Reshaping a nanobody interface against a YopX domain protein

The starting design was a 116-residue nanobody, placed with all three CDR loops and part of its framework against a YopX protein domain-containing protein from Acidaminococcaceae. Every structure and binding effect described here was computed, not measured.

Target sequence: MVKVKAKDKECWKIWHYGTMESPSVMKVNGCSVAVVPRTVCESTGLTCKGREVYENDWLAVEGDGETHKFLVAWGETEFRAFEDETISYDLQNVLKSKTCRIIGNLYD

Starting nanobody: EVQLVESGGGLVQAGGSLGLSCSASGLIDTIKAMGWYRQAPGKQREFVARIIAEDYTLYADTVKGRFTISRDNAKNTVYLQMNSLKPEDTAVYYCSSRGLGNKEYWGQGTLVTVSS

Residues are numbered sequentially along each chain, not by an antibody scheme. The binder's Lys32 (CDR1) and Arg98 (CDR3) formed salt bridges with an acidic pair on the target, Glu42 and Glu55. Nearby, binder Leu100 rested on target Met20, Pro23 and Val40. In CDR2, Arg50 hydrogen bonded to the target backbone at Trp74 and Gly75, Tyr56 and Leu58 covered largely hydrophobic surface, and Thr57 and the backbone of Tyr59 hydrogen bonded to target Glu85. Each round made changes to the binder, working from the best design so far.

1. Arg50 went to Trp and Ile52 to Tyr in CDR2, and Asn102 to Lys in CDR3. Arg50 had held the target backbone, Ile52 had grazed target Asn56, Ala73, Leu106 and Tyr107, and the Asn102 backbone had bonded to target Glu42. The prediction placed this variant far below the starting design. It could not be reliably positioned on the target, and the loss could not be assigned to any one change.

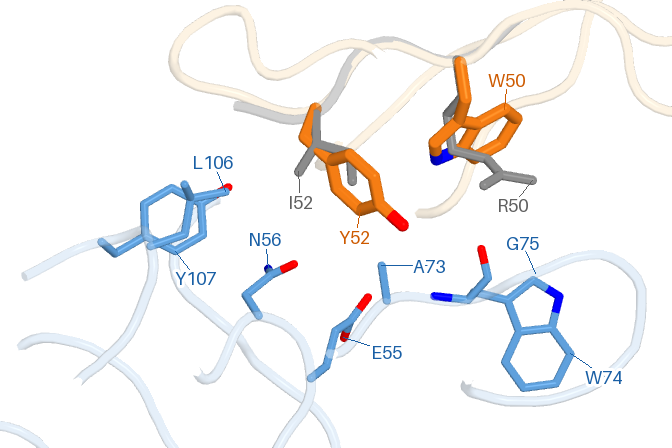
Ile52 to Tyr and Arg50 to Trp are laid onto the earlier pose near target Trp74, Gly75 and Tyr107, with old side chains gray, new ones orange and target residues blue. Dashes in these pictures mark polar contacts in a single prediction; the text counts only contacts that most of the models share.

2. Glu104, a CDR3 residue that just brushed target Trp74, was changed to Asp. The modeled complex suggested tighter binding, and the change was carried forward. Asp keeps the negative charge on a shorter side chain, and here it made no lasting contact with the target, so the contacts did not explain the gain.

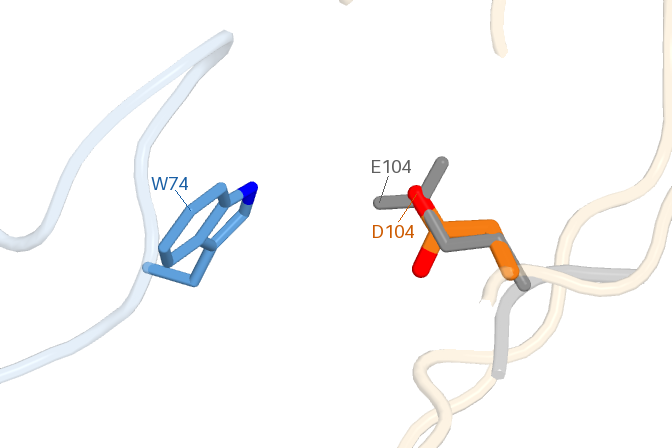
Glu104 to Asp is shown with target Trp74.

3. Arg98 was changed to Tyr. In the best design so far, it had formed a salt bridge with target Glu42 and leaned on Trp74. The mutant was predicted to bind far less avidly. Tyr98 still met Trp74, but the salt bridge was gone, and among several shifts elsewhere, binder Arg50 lost its bond to target Gly75. These polar losses may have outweighed new contacts made by the framework.

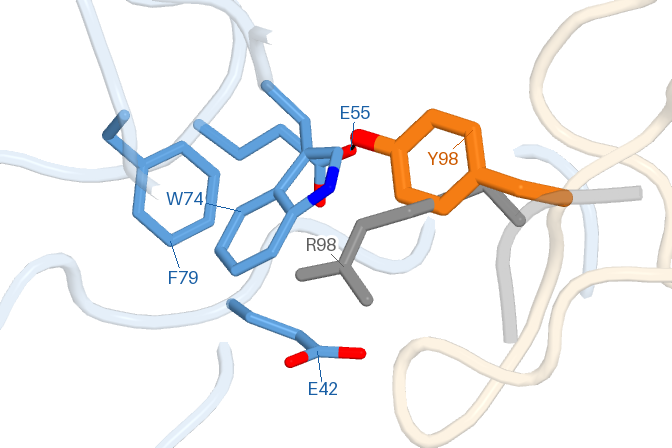
Arg98 to Tyr is shown among target Glu42, Glu55, Trp74 and Phe79.

4. Asn102, by now only in faint contact with target Trp74, was changed to His. Binding was expected to diminish, and the change was set aside. His102 hydrogen bonded to target Glu42 and lay against Trp74 and Phe79. These contacts looked favorable and did not account for the decline, a reminder that added contacts need not improve a design.

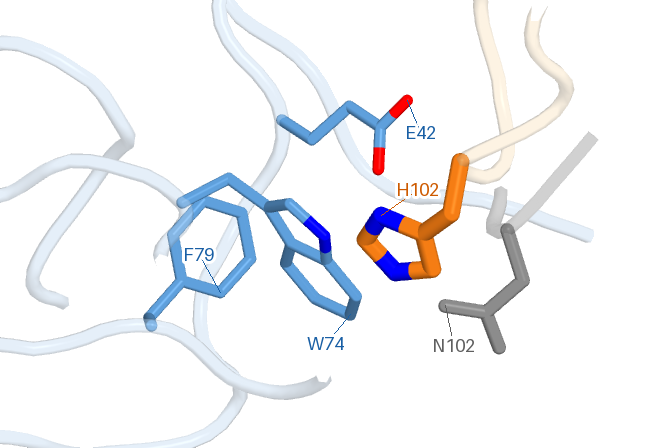
Asn102 to His is shown with target Glu42, Trp74 and Phe79.

5. Asp29 went to Ile and Lys32 to Tyr in CDR1, and Ala53 to Ile in CDR2. Asp29 had touched target Pro37, Lys32 had met target Val40 and paired with Glu55, and Ala53 had sat against target Leu106 and Tyr107. Together the changes made predicted binding much weaker, and no dependable binding arrangement emerged. Losing the salt bridge or crowding the small alanine site could each have contributed.

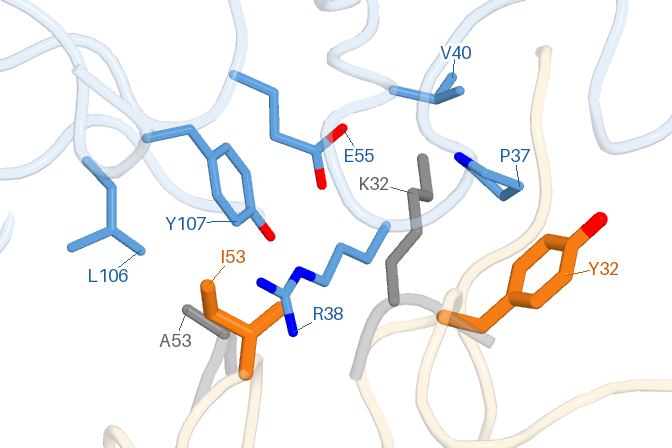
Ala53 to Ile and Lys32 to Tyr are shown with target Val40, Glu55, Leu106 and Tyr107.

6. In CDR3, Arg98 went to Tyr, Leu100 to Phe and Asn102 to His. Arg98 had engaged target Glu42 and Trp74, Leu100 had rested on target Met20, and Asn102 had skimmed Trp74. Computed binding strength was far higher than for the best design so far, and all three changes were kept. Tyr98 stayed on Trp74, while Phe100 spread across target Val2, Val4, Met20 and Glu42. His102 hydrogen bonded to target Glu42 and Glu55 and pressed against Trp74 and Phe79. Tyr98 and His102 had each been unfavorable alone, so the larger ring at position 100 may have seated the loop in a way that suited them. Phe100 was not tried alone, however, and the credit belongs to the combination.

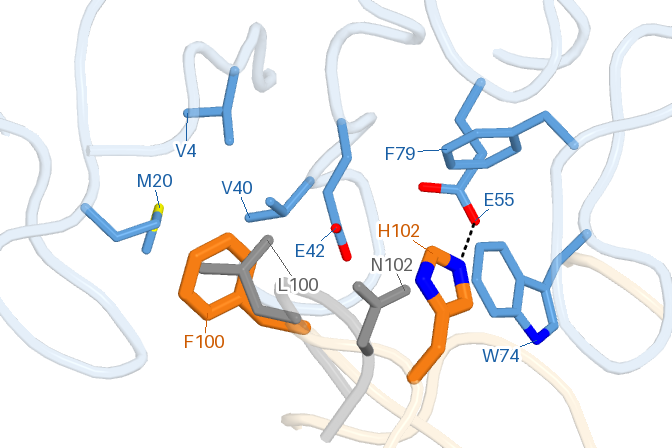
Leu100 to Phe and Asn102 to His are shown with target Val4, Met20, Glu42, Glu55, Trp74 and Phe79.

7. Arg50, hydrogen bonded to the backbone of target Trp74 and Gly75, was changed to Leu. The calculation ranked this far below the best design so far and found no convincing placement. Arginine can donate hydrogen bonds to backbone carbonyls from the end of a long side chain, and the shorter, nonpolar leucine probably left them without a partner.

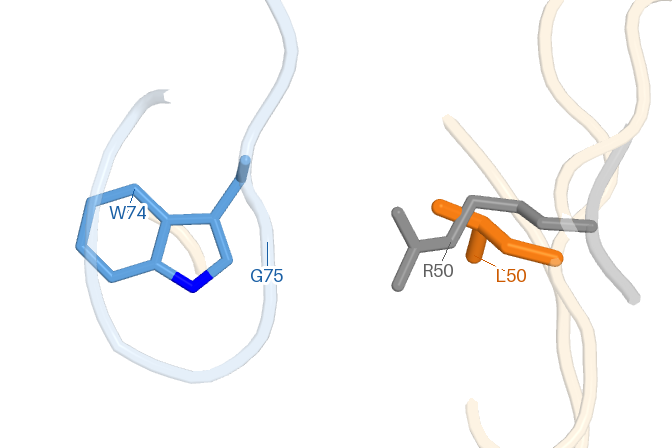
Arg50 to Leu is shown beside target Trp74 and Gly75.

8. Ile31 in CDR1 went to Gln, Arg50 to Thr and Tyr59 to Lys. Ile31 had lightly touched target Arg38, Arg50 had held target Trp74 and Gly75, and Tyr59 had bonded backbone to backbone with target Glu85. The modeled complex pointed to much looser binding. Gln31 and Lys59 preserved the old contacts, but Thr50 had no stable partner, and binder His102 lost its bond to target Glu55. Given round 7, removing Arg50 was the likeliest cause.

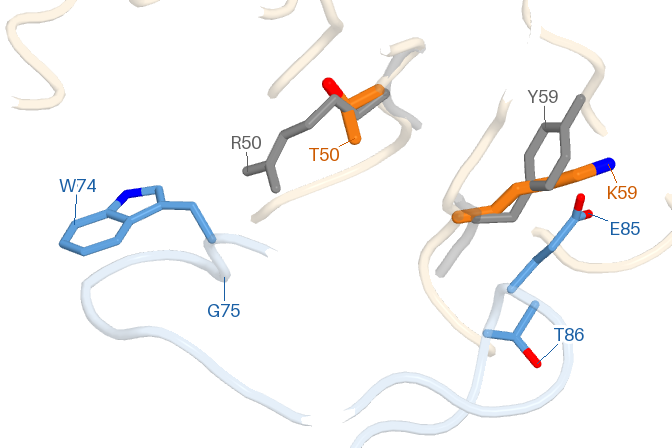
Tyr59 to Lys and Arg50 to Thr are shown with target Trp74, Gly75, Glu85 and Thr86.

9. Arg50 went to Glu, Tyr59 to Trp and Phe100 to Leu. The first two had bonded to the target backbone, and Phe100 had covered the patch around target Val4 and Met20. This mutant was expected to bind far less avidly, and its position was uncertain. Glutamate is a poor partner for carbonyl oxygens and leucine offers less surface than phenylalanine, though these possible costs could not be separated.

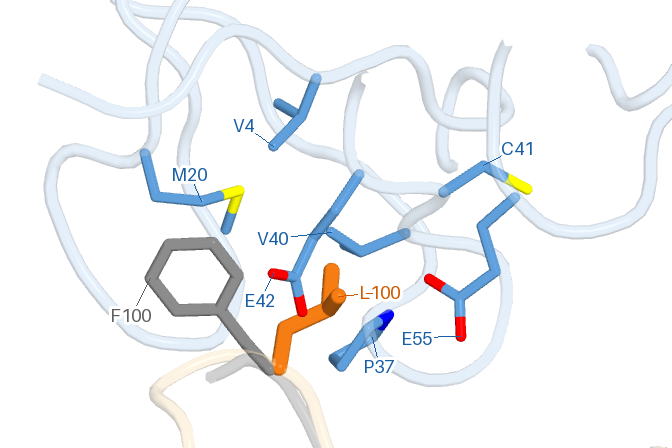
Phe100 to Leu is laid onto the earlier pose near target Val4, Met20, Val40 and Glu42.

10. Ile31, at the edge of the interface near target Arg38, was changed to Leu. This made predicted binding weaker. Leu31 made the same glancing contact, so the interface offered no explanation. The branching of isoleucine close to the backbone may have helped shape CDR1.

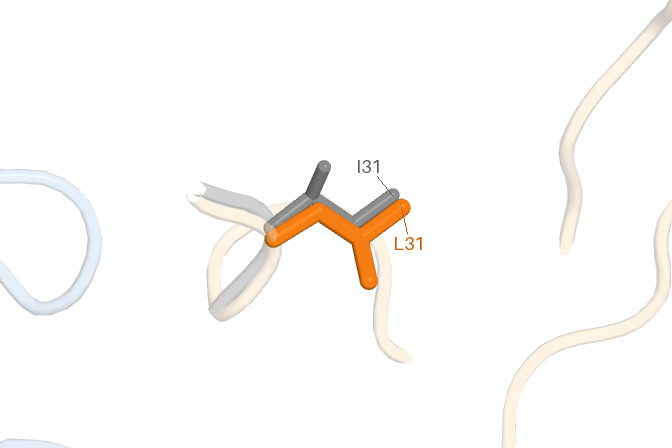
Ile31 to Leu is shown with no target residue close enough to draw.

11. Leu58 in CDR2, which lay against target Phe82 and Glu85, was changed to Phe. Modeled binding strength was higher than for the best design so far, and Phe58 was retained. The ring contacted target Ala73 and Phe82, plausibly filling this hydrophobic site more fully. Binder Phe47 and Tyr59 also regained packing against target Glu76 and Glu85, while hydrogen bonds to the backbone of target Arg38 and Asp84 were lost.

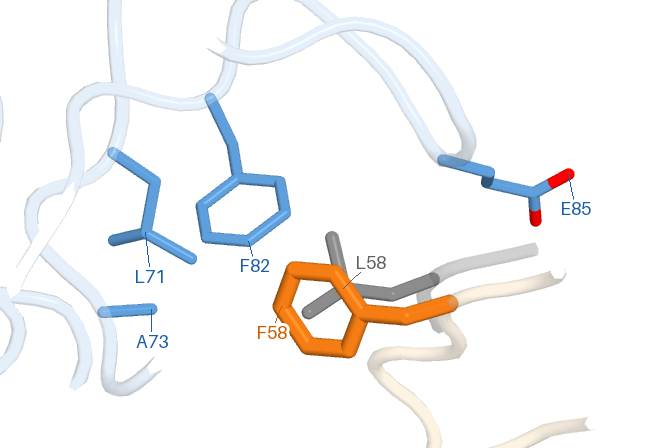
Leu58 to Phe is shown with target Leu71, Ala73, Phe82 and Glu85.

12. Asp29 went to Trp, Phe58 to Val and Gly101 in CDR3 to Tyr. Asp29 had grazed target Pro37 and Arg38, Phe58 had covered target Ala73 and Phe82, and the Gly101 backbone had bonded to target Glu42. The prediction put the variant far below the best design so far, with no trustworthy pose. Valine may have underfilled its site, or the bulky newcomers may have distorted their loops.

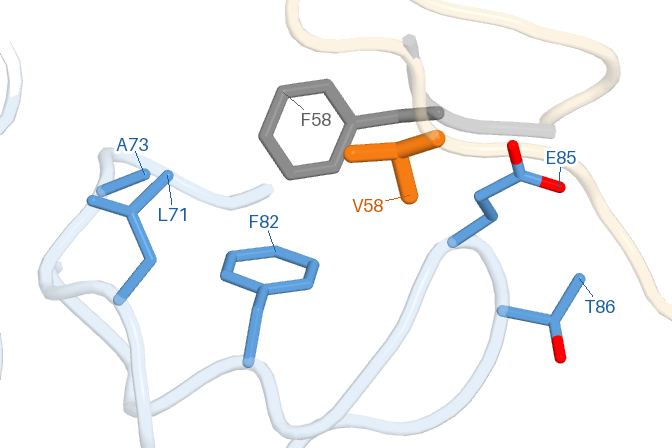
Phe58 to Val is shown with target Leu71, Ala73, Phe82 and Glu85.

13. Arg50, still bonded to target Trp74 and Gly75, was changed to Ser. Modeling suggested much looser binding and gave no settled complex. Serine can donate a hydrogen bond but is short, so polarity alone seemed insufficient without arginine's reach or charge.

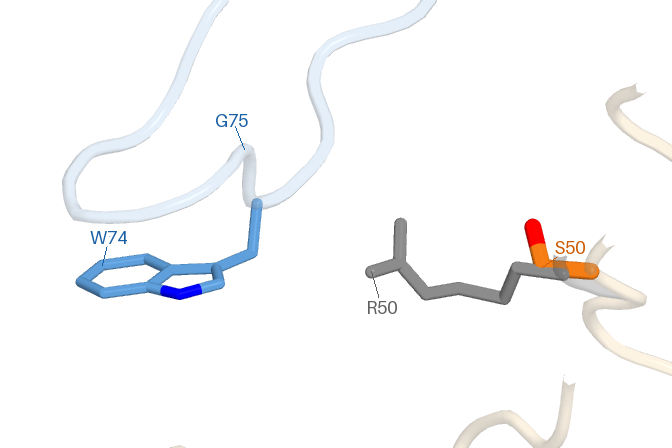
Arg50 to Ser is shown beside target Trp74 and Gly75.

14. His102 was changed to Met. It had hydrogen bonded to target Glu42 and Glu55 while nestling against Glu42, Trp74 and Phe79. The mutant was predicted to bind far less avidly. Met102 kept the packing but lost the hydrogen bonds, and binder Phe47 and Phe58 slipped off target Glu76 and Ala73. Filling this space was apparently not enough, probably because the acidic pair needed a donor.

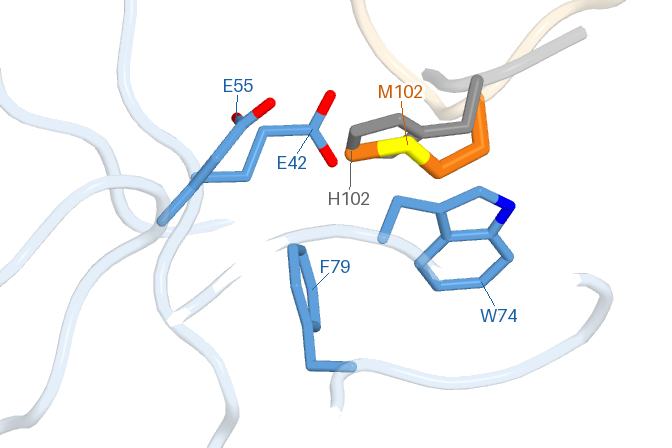
His102 to Met is shown among target Glu42, Glu55, Trp74 and Phe79.

15. Lys32 went to Thr, Thr57 to Val and Phe100 to Leu. Lys32 had paired with target Glu42 and Glu55, bonded to the Val40 backbone and touched Arg38. Thr57 had bonded to target Glu85, and Phe100 had covered the patch around target Met20. Expected binding was greatly diminished, and the binder could not be placed with confidence. The changes removed a charge, a hydroxyl and an aromatic ring, any of which might have mattered.

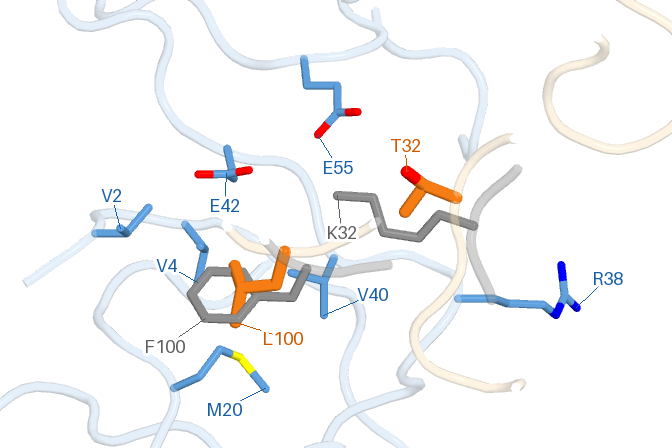
Phe100 to Leu and Lys32 to Thr are shown with target Val4, Met20, Val40, Glu42 and Glu55.

16. Tyr98, whose ring rested on target Trp74, was changed to Phe. Removing the hydroxyl made predicted binding much weaker. Phe98 still met Trp74, so the contacts left this large loss unexplained. The hydroxyl may have suited the polar surroundings near target Glu55, although no hydrogen bond was evident.

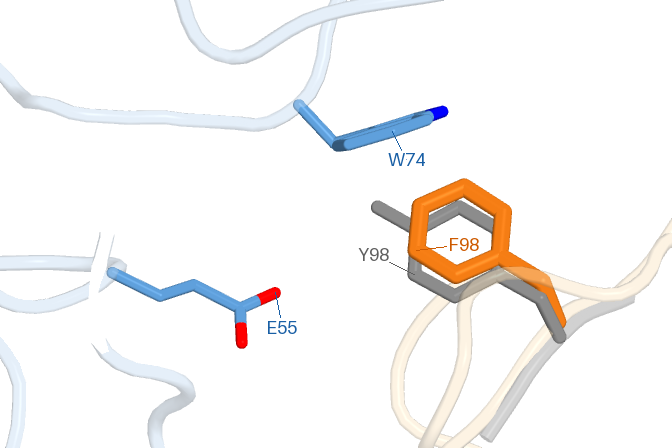
Tyr98 to Phe is shown with target Glu55 and Trp74.

17. Asp29, in marginal contact with target Pro37 and Arg38, was changed to Tyr. Computed binding strength was far lower than for the best design so far, even though Tyr29 settled against Pro37. The contacts gave no clear reason, but aspartate may have supported the loop or offered a favorable charge near Arg38.

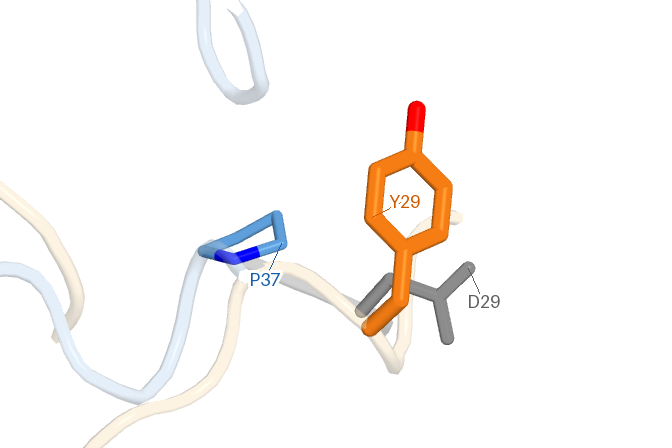
Asp29 to Tyr is shown beside target Pro37.

18. Lys32 went to Trp, Arg50 to Leu and Tyr56 to Leu. Lys32 had engaged the target's acidic pair, Arg50 its backbone, and Tyr56 its Trp58, Leu71 and Leu106. The prediction ranked this far below the best design so far and yielded no reliable complex. Arg50 to Leu had been very costly alone, so little could be inferred about the other changes.

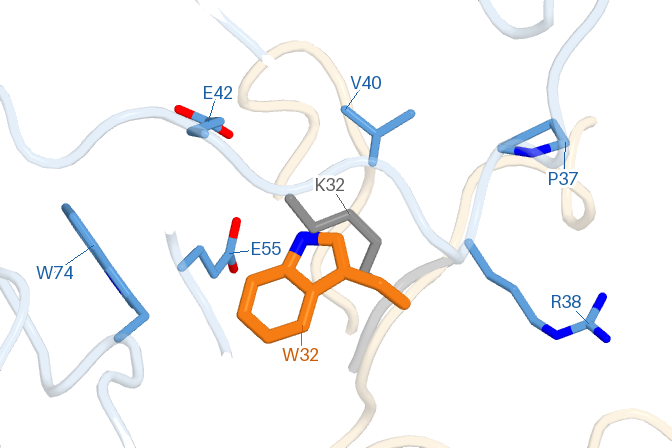
Lys32 to Trp is laid onto the earlier pose near target Arg38, Val40, Glu42 and Glu55.

The best design overall came from round 11 and carried Leu58 to Phe, Arg98 to Tyr, Leu100 to Phe, Asn102 to His and Glu104 to Asp. It was predicted to bind far better than the start, with a confidently modeled interface.

Final nanobody: EVQLVESGGGLVQAGGSLGLSCSASGLIDTIKAMGWYRQAPGKQREFVARIIAEDYTFYADTVKGRFTISRDNAKNTVYLQMNSLKPEDTAVYYCSSYGFGHKDYWGQGTLVTVSS

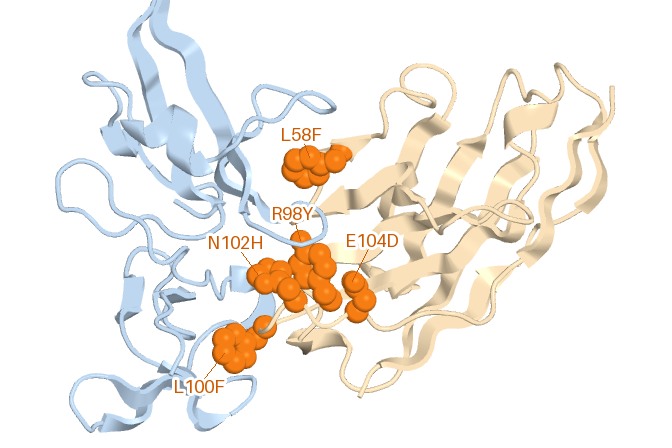
The whole final complex is shown with the target pale blue, the binder pale orange and the side chains that differ from the start as orange spheres.

Against this target, the predictions favored well-placed hydrogen bond donors flanked by aromatic rings. Binder position 50 called for arginine to reach the backbone of target Trp74 and Gly75, and every variant lacking it fared far worse. Target Glu42 and Glu55 were best served by binder His102 and Lys32, although the lysine was only ever replaced alongside other changes.

For packing, the predictions favored binder Phe58 against target Ala73 and Phe82, and binder Phe100 over the patch around target Met20, introduced together with Tyr98 and His102. Binder Tyr56, Thr57 and the backbones of Tyr59 and Gly101 also supported the interface, but were not tested singly. At the margins, Asp29, Ile31 and Asp104 were preferred for reasons the contacts did not reveal. The changes to avoid were removing Arg50, trading His102 for a nonpolar side chain, stripping the hydroxyl from Tyr98, placing a bulky residue at position 29, and introducing Tyr98 or His102 alone.